Designing a nanobody against a BrnT family toxin

This site on a bacterial BrnT family toxin poses a problem of mixed chemistry. Aliphatic and aromatic side chains, which favor burial, lie among charged groups and backbone amides, which need new partners if water is displaced. A binder has to accommodate both.

The target sequence is: MDIEYDPAKDLANLAKHGLSLARAAELDVRAYIADDRFSEPRFRLYGYIDGEACCVAGTMRGETIRVISLRRAHAKEMRRYV

The starting binder, a 119-residue nanobody, is: EVQLLESGGGLVQPGGSLRLSCAASGRISRALALAWFRQAPGKERELVSEITMNGDIRYADSVKGRFTISRDNSKNTLYLQMNSLKPEDTAVYYCNALYLRGLRFLNYWGQGTLVTVSS

Predicted structure:
Amino acid sequence: MDIEYDPAKDLANLAKHGLSLARAAELDVRAYIADDRFSEPRFRLYGYIDGEACCVAGTMRGETIRVISLRRAHAKEMRRYV
Amino acid sequence: EVQLLESGGGLVQPGGSLRLSCAASGRISRALALAWFRQAPGKERELVSEITMNGDIRYADSVKGRFTISRDNSKNTLYLQMNSLKPEDTAVYYCNALYLRGLRFLNYWGQGTLVTVSS
């Protein structure tokens, strides 16, 4: 799968969250959050990676997602959005 | 490949009502978002309403309170109930479905259904 991310952001994400941005491709998506998908370039995806609740933040680059961050999602976020 | 087919458009007088349907060939429960767009002659296509996979709904300000988006996952159909129609609502209405395959967004569009609001 095509995954786009900044290597520097990947290192920062690994240090902060213990997750490489490359793992965003494994997300089983359950929620999609954006203010306006045609004018807002940034969005969030909530779902599961290996049974763990996760949140991917990204921007659009053409039809491909540029991944900004990947973190575990809090239970209240999953209750609210999923 | 998902195919979308709109129906329910027609000619209606101001103040009238129409219900648009969009039948999908793929599971709409798997779509990230489903939406209705419209394009009036000489204007850009604009969002009318959107419902996300997690149930969040939004409306354009110009239709809020008059239009209602809904979906029926068992019938694989998206709906738009349009009440209190105005001449400004005249447009071709398009169904849109946004899917995610891997990390690639896939937008599918129907061919549109014409709504004309005129005396």
């Amino acid at each position: 799968m095509d995954i786009e991310y900044d290597p520097a952001k990947d290192l920062a994400n690994l240090a902060k969250h213990g997750l490489s941005l490359a793992r965003a491709a494994e997300l089983d998506v359950r929620a999609y959050i954006a203010d306006d998908r045609f004018s807002e370039p940034r969005f969030r995806l909530y779902g599961y990676i290996d049974g763990e609740a996760c949140c991917v933040a990204g921007t659009m680059r053409g039809e491909t997602i540029r991944v900004i961050s990947l973190r575990r999602a809090h239970a209240k976020e999953m209750r609210r959005y999923v | 490949e998902v195919q979308l087919l709109e129906s329910g458009g027609g000619l209606v007088q101001p103040g009238g009502s129409l219900r648009l349907s969009c039948a999908a060939s793929g599971r709409i429960s798997r779509a990230l978002a489903l939406a209705w767009f419209r394009q009036a002659p000489g204007k850009e296509r604009e969002l009318v309403s959107e419902i996300t996979m997690n149930g969040d709904i939004r409306y354009a300000d110009s239709v809020k309170g008059r239009f209602t988006i809904s979906r029926d996952n068992s019938k694989n159909t998206l709906y738009l109930q349009m009440n209190s129609l105005k001449p400004e609502d005249t447009a071709v209405y398009y169904c849109n479905a946004l899917y995610l395959r891997g990390l690639r967004f896939l937008n599918y569009w129907g061919q549109g259904t014409l709504v004309t609001v005129s005396s």

Numbering runs sequentially along each chain, without an antibody scheme. All structures and binding outcomes here are computed predictions, and none comes from an experiment.

At the start, the binder's CDR1 residues Leu32 and Ala33 rest against target Tyr32. In CDR2, Met53 and Asn54 follow the target strand from Val29 to Tyr32, while Glu50 forms a salt bridge with target Arg37. In CDR3, Asn96 and Leu98 also meet that arginine, and Leu103 and Phe105 lie against hydrophobic side chains around target Ile65. Each trial modifies the best design so far, initially this one.

Trial 1 is L100S+L103F, with which the binder is predicted to grip the target far worse. Binder Leu100 grazes target Val29, Leu45 and Ile65, while Leu103 nestles among Ile3, Ala24, Ala25 and Ile65 and shares a backbone hydrogen bond with Ile65. The variant has no reliable placement on the target. Either the polar serine or the rigid ring could be responsible.

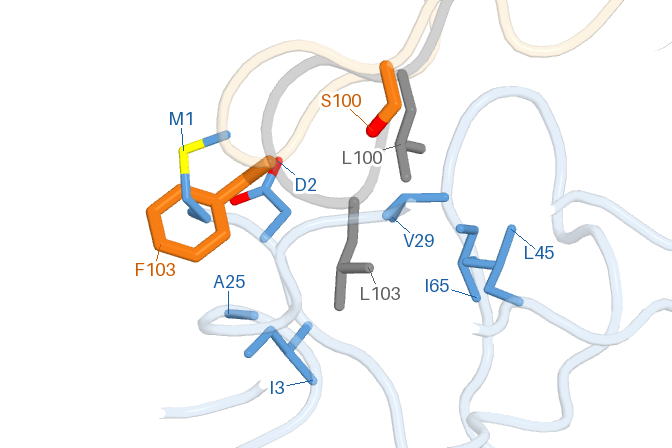
L100S+L103F is overlaid on the earlier pose near target Ile3, Val29, Leu45 and Ile65, with old side chains gray, new ones orange and target residues blue. In every panel, a dashed line is a polar contact in that particular model; the discussion ignores those that don't recur across predictions.

Trial 2, L103H+F105P, is probably far looser than the best design so far. Binder Phe105 covers target Phe43, Met60 and Ile65, and its backbone hydrogen-bonds to that of Glu63. Proline lacks an amide hydrogen and restricts the loop, while histidine brings polar atoms to a greasy patch. Both are plausible liabilities, but no dependable complex emerges to separate them.

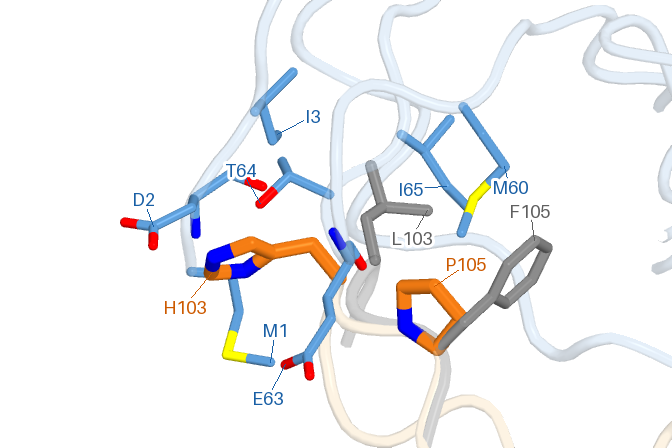
L103H+F105P is overlaid on the earlier pose near target Ile3, Met60, Glu63 and Ile65.

In trial 3, with N54Q in place, the binder is predicted to outperform the best design so far. Like asparagine, the glutamine touches target Ala31 and hydrogen-bonds to the backbone of Tyr32. The contacts therefore do not explain the gain, although an extra methylene may let the amide reach its partner more comfortably. N54Q is carried forward.

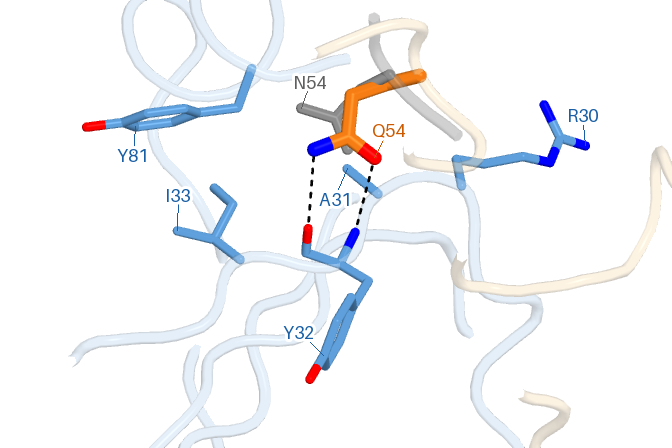
N54Q is shown beside target Ala31 and Tyr32.

Trial 4, A33I+M53L, gives a loss in predicted affinity. Binder Ile33 still meets target Tyr32, but the binder's Leu98 no longer does, suggesting that the branched side chain crowds the ring. Leu53 keeps methionine's contacts with target Val29 and Arg30 but misses Ala31. This trial alone cannot apportion the loss.

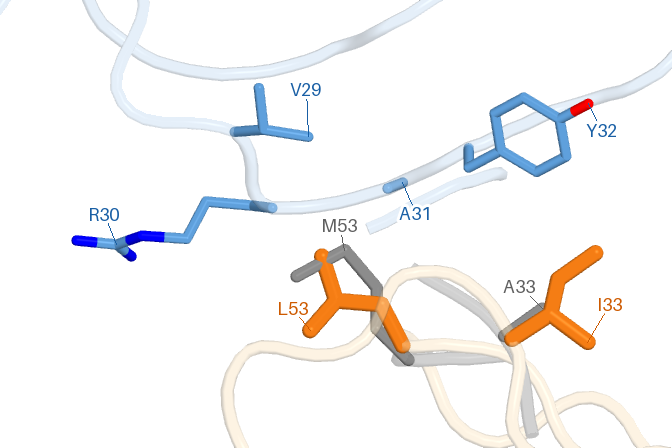
A33I+M53L is shown with target Val29, Arg30, Ala31 and Tyr32.

With L32F+F105L, in trial 5, the modelled grip is far worse. Binder Leu32 and Phe105 both touch target Tyr32 in the best design so far, so the pair alters two neighbors of one ring, enlarging one and shrinking the other. Both remain hydrophobic, which suggests that shape matters, though the variant's position is too uncertain to say how.

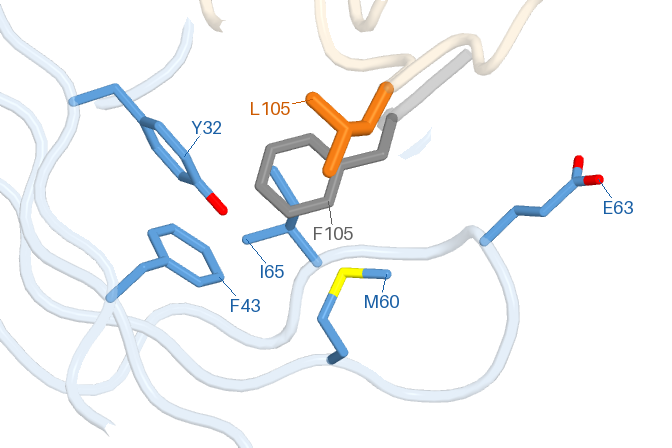
F105L is overlaid on the earlier pose among target Tyr32, Phe43, Met60 and Ile65.

Trial 6, L100G, is expected to bind far more loosely. Binder Leu100 now rests on target Ile65, and without its side chain the nanobody finds no convincing placement. That is a large effect for a modest contact, so the leucine may also help shape CDR3, which glycine would make more flexible.

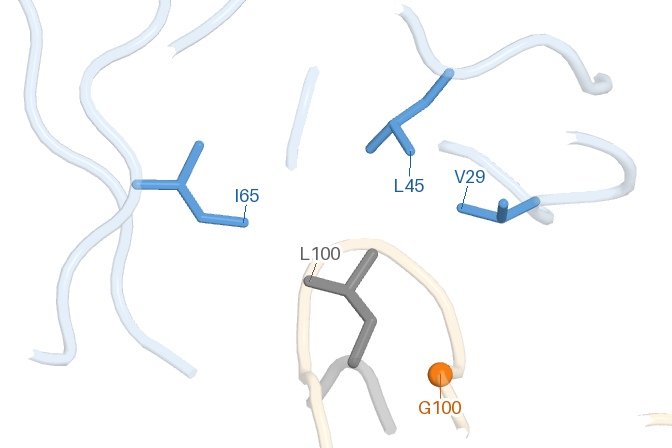
L100G is shown near target Val29, Leu45 and Ile65.

With R104H in place, the binder of trial 7 roughly matches the best design so far in predicted binding. Binder Arg104 forms salt bridges with target Asp2 and Glu63, whereas histidine gives these up and leans on Thr64. Ion pairs exposed to water often contribute little net energy, which may be the case here. Arginine stays.

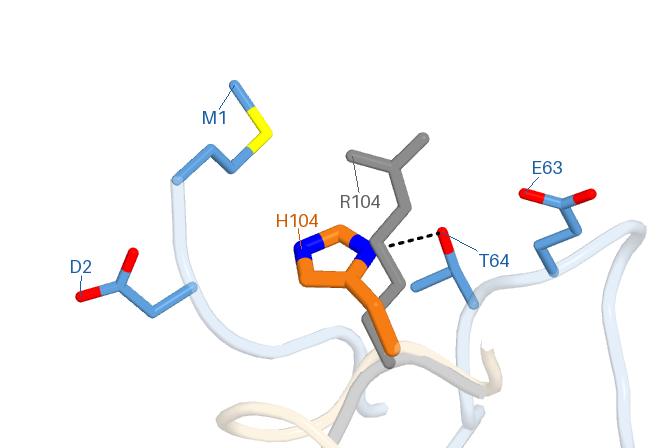
R104H is shown with target Asp2, Glu63 and Thr64.

Trial 8, L103K+F105G, brings a large loss in predicted affinity. Lysine introduces a charge where binder Leu103 meets nonpolar target residues, and glycine removes the ring covering Phe43 and Met60. No trustworthy arrangement results, plausibly because both hydrophobic contacts around target Ile65 are disrupted together.

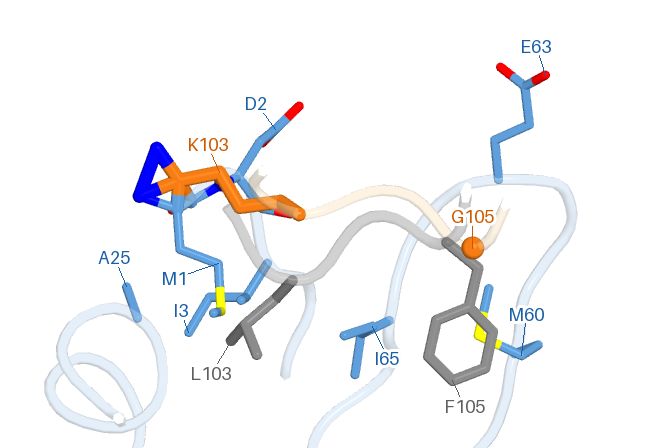
L103K+F105G is shown near target Ile3, Ala25, Met60 and Ile65.

Trial 9 is G102N+F105M, and this binder is predicted to grip better. Binder Gly102 only brushes target Met1 and Asp2, and asparagine makes no persistent contact. Met105 retains phenylalanine's partners, target Tyr32, Phe43, Met60 and Ile65, along with the backbone bond to Glu63. Binder Leu32 also gains a contact with target Leu45. Flexible methionine may settle more easily, or asparagine may steady the loop; the trial cannot tell which. Both replacements are carried forward.

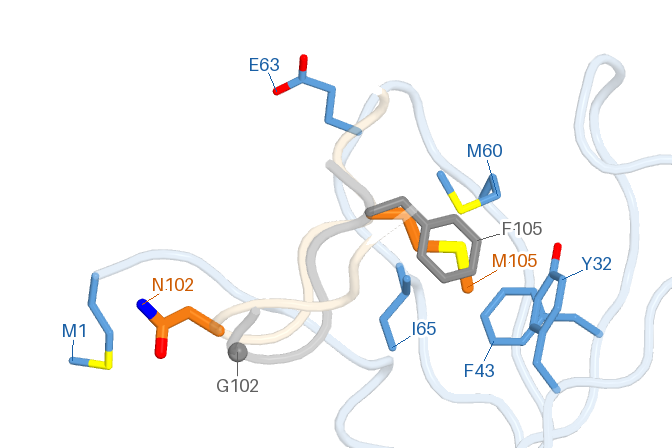
G102N+F105M is shown with target Met1, Tyr32, Phe43, Met60 and Ile65.

Trial 10, L103S+N107V, is probably much looser than the best design so far. Binder residue 103 leaves target Ala25 and Ile65 to hydrogen-bond with Asp28 and the backbone of Val29. Binder Val107 cannot form asparagine's hydrogen bond to target Arg37 and lies against Met60 and Glu63. The nanobody shifts, breaking its Glu50 salt bridge and the contact of its framework Phe37 with target Phe38. New hydrogen bonds can thus accompany a poorer interface.

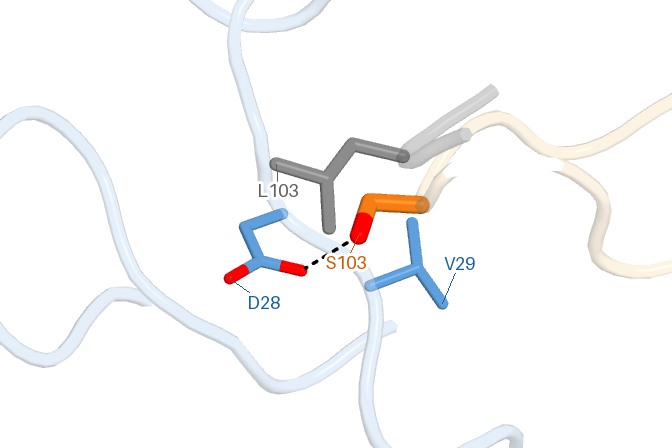
L103S is shown near target Asp28 and Val29, with the old binder overlaid on the new pose.

With M53N in place, trial 11 falls far short of the best design so far in modelled binding. Asparagine trades methionine's contacts along target Val29, Arg30 and Ala31 for a hydrogen bond to the Arg30 backbone. Binder Gln54 and Arg58 lose their bonds to the backbone of target Tyr32 and Asp35, and a few new CDR3 contacts do not compensate. Nonpolar bulk at 53 seems to seat CDR2 on this strand.

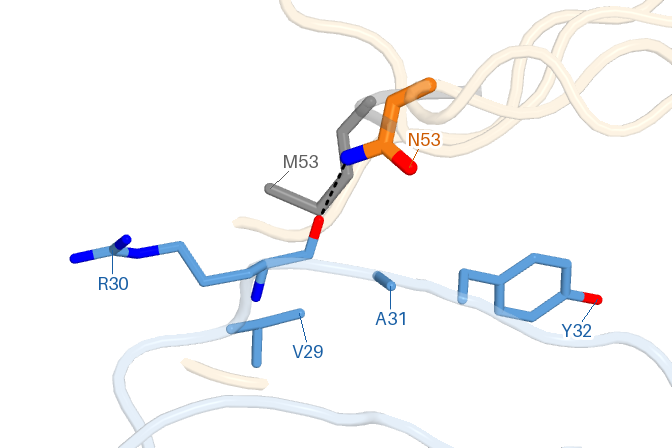
M53N is shown along target Val29, Arg30, Ala31 and Tyr32.

Trial 12, M53L alone, leaves predicted affinity about level. Leucine again covers target Val29 and Arg30 without reaching Ala31, so hydrophobic character appears to matter more than that last contact. This points toward A33I as the problem in trial 4, although the background has since changed. Methionine stays.

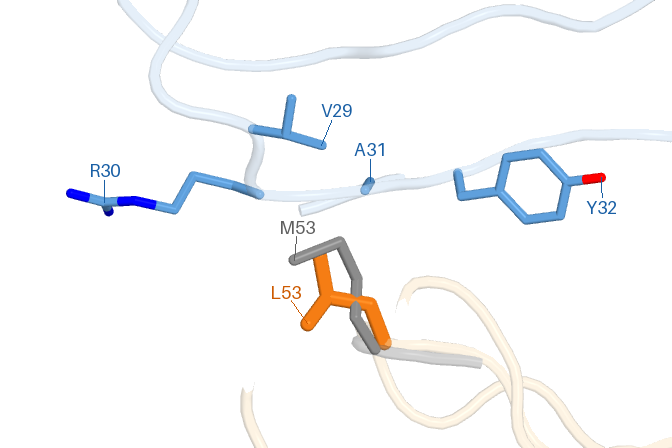
M53L is shown along target Val29, Arg30, Ala31 and Tyr32.

With A33W, in trial 13, the computed grip is far worse. Tryptophan touches target Tyr32 as alanine does, but binder Glu50, Asn96 and Leu98 all lose hold of target Arg37. The indole probably takes up room that this arginine network needs. Together with trial 4, this argues for a small residue at 33.

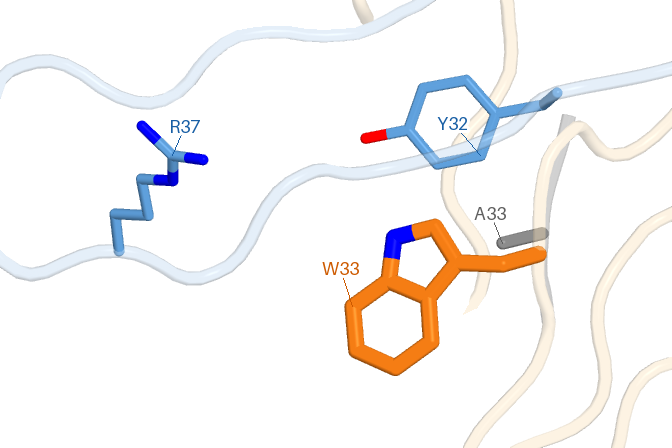
A33W is shown beside target Tyr32 and Arg37.

Trial 14, D56V+R58N, is probably indistinguishable in binding from the best design so far. Binder Asp56 skims target Ile33, and Arg58 hydrogen-bonds to the backbone of Asp35. Neither new residue keeps a lasting contact, and binder Asn107 loses its bond to target Arg37. These interactions appear dispensable, but the pair offers no advantage and is dropped.

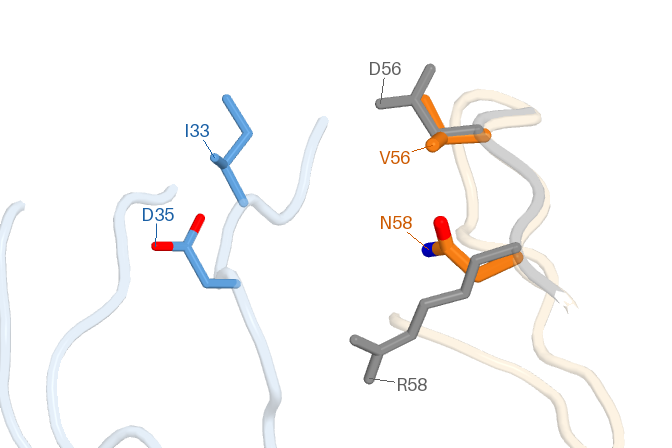
D56V+R58N is shown near target Ile33 and Asp35.

With L103P in place, trial 15 is predicted to underperform by a wide margin. Binder residue 103 moves from target Ala25 and Ile65 to Met1 and Asp2. The nanobody shifts, again losing its contact with target Phe38 and its salt bridge to Arg37. Proline's short, constrained ring probably cannot fill the space leucine occupies.

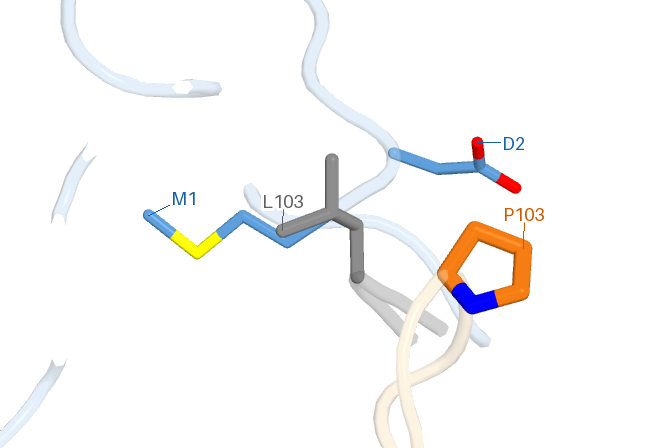
L103P is shown near target Met1 and Asp2, with the old binder overlaid on the new pose.

Trial 16, L32R+L103S, gives a large drop in predicted affinity. Binder Leu32 sits against target Tyr32 and Leu45, whereas arginine only grazes Arg30 and Ala31. Binder Ser103 again turns to target Asp28 and Val29, and the nanobody docks differently. Each replacement puts a polar group at a hydrophobic contact, so either could drive the change.

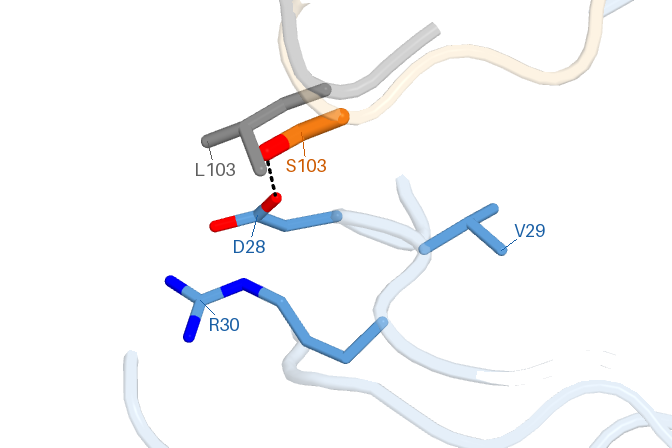
L103S is shown near target Asp28, Val29 and Arg30, with the old binder overlaid on the new pose.

With E50W, in trial 17, the binder is expected to grip far worse. Tryptophan removes the negative charge that pairs with target Arg37 and adds considerable bulk, leaving no credible binding geometry. The salt bridge is probably important, although lost charge and crowding cannot be separated.

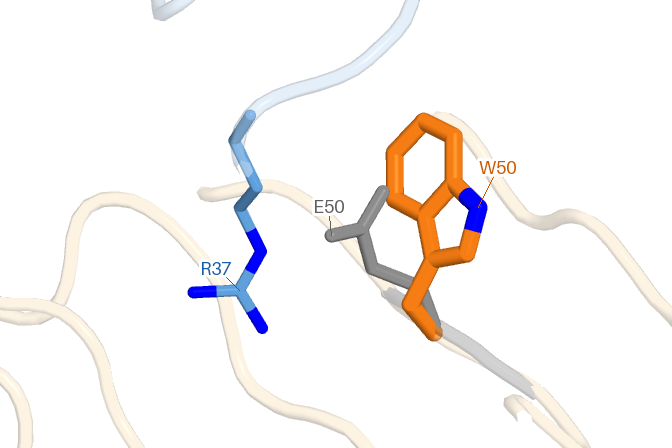
E50W is overlaid on the earlier pose beside target Arg37.

Trial 18, L103W, is probably tighter than the best design so far. Leucine at this stage touches target Ala25 and Ile65, while tryptophan also reaches Ile3, Ala24 and Leu45. The indole appears to fill this hydrophobic pocket more completely, outweighing the loss of the backbone bond to Ile65 and of binder Leu100's contact there. Binder Leu106 also gains a contact with target Glu63. The failure in trial 1 therefore does not reflect a general intolerance of aromatic rings. L103W is carried forward.

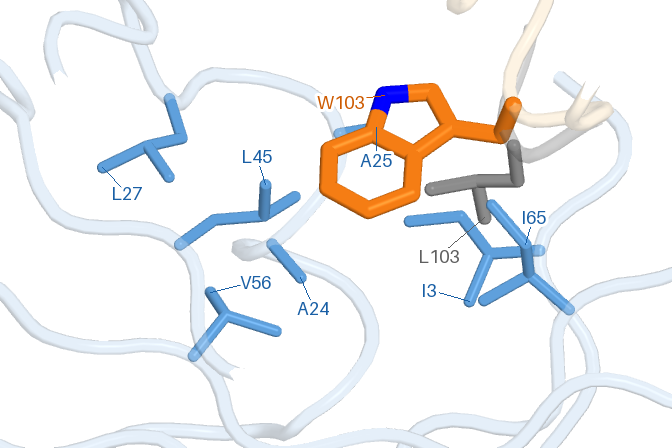
L103W is shown among target Ile3, Ala24, Ala25, Leu45 and Ile65.

With T52E in place, the binder of trial 19 is predicted to underperform the best design so far. Binder Thr52 hardly reaches target Tyr32, while glutamate lies against it. The added contact may carry the cost of partly burying a carboxylate without a compensating partner. Threonine stays.

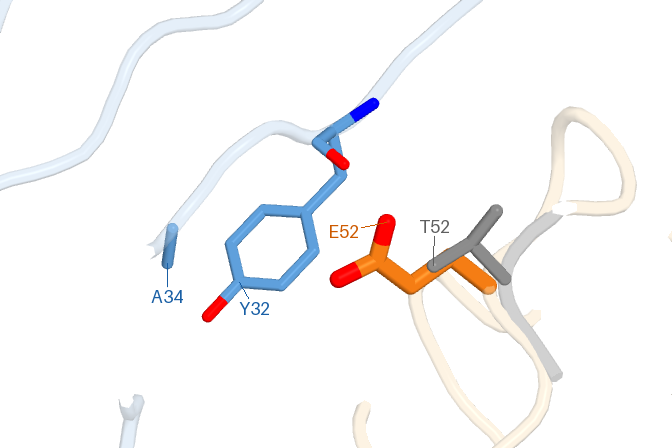
T52E is shown near target Tyr32 and Ala34.

The best design overall is that of trial 18, carrying N54Q+G102N+L103W+F105M. It has a confidently modelled interface and is predicted to bind far better than the starting nanobody.

Its sequence is: EVQLLESGGGLVQPGGSLRLSCAASGRISRALALAWFRQAPGKERELVSEITMQGDIRYADSVKGRFTISRDNSKNTLYLQMNSLKPEDTAVYYCNALYLRNWRMLNYWGQGTLVTVSS

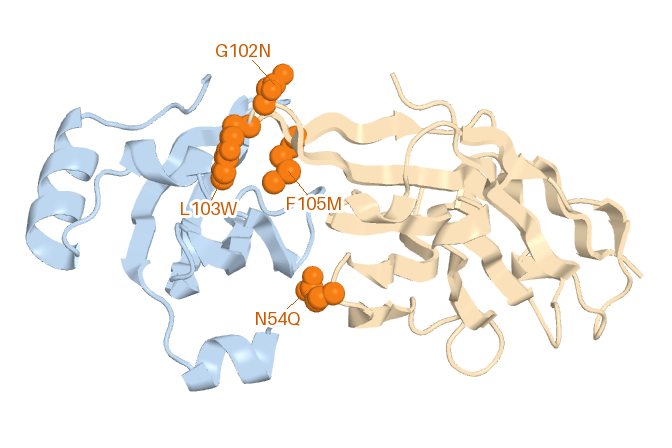
The final complex is shown with the target pale blue, the binder pale orange and the side chains that differ from the start as orange spheres.

For this target, the predictions favor two hydrophobic anchors in the binder's CDR3: tryptophan at 103, filling the pocket between target Ile3, Leu45 and Ile65, and methionine at 105 (tested only alongside Asn102), covering target Tyr32, Phe43 and Met60. They favor keeping leucine at binder positions 32 and 100, methionine or leucine at 53, and glutamine at 54 to bond with the target backbone. Target Arg37 is best served by binder Glu50, supported by Asn96 and Leu98, with a small alanine at 33 leaving room. Binder positions 56, 58 and 104 look more forgiving. The predictions disfavor small or polar residues at the anchors, proline at 103, glycine at 100, asparagine at 53, glutamate at 52, and bulk at 33 or 50.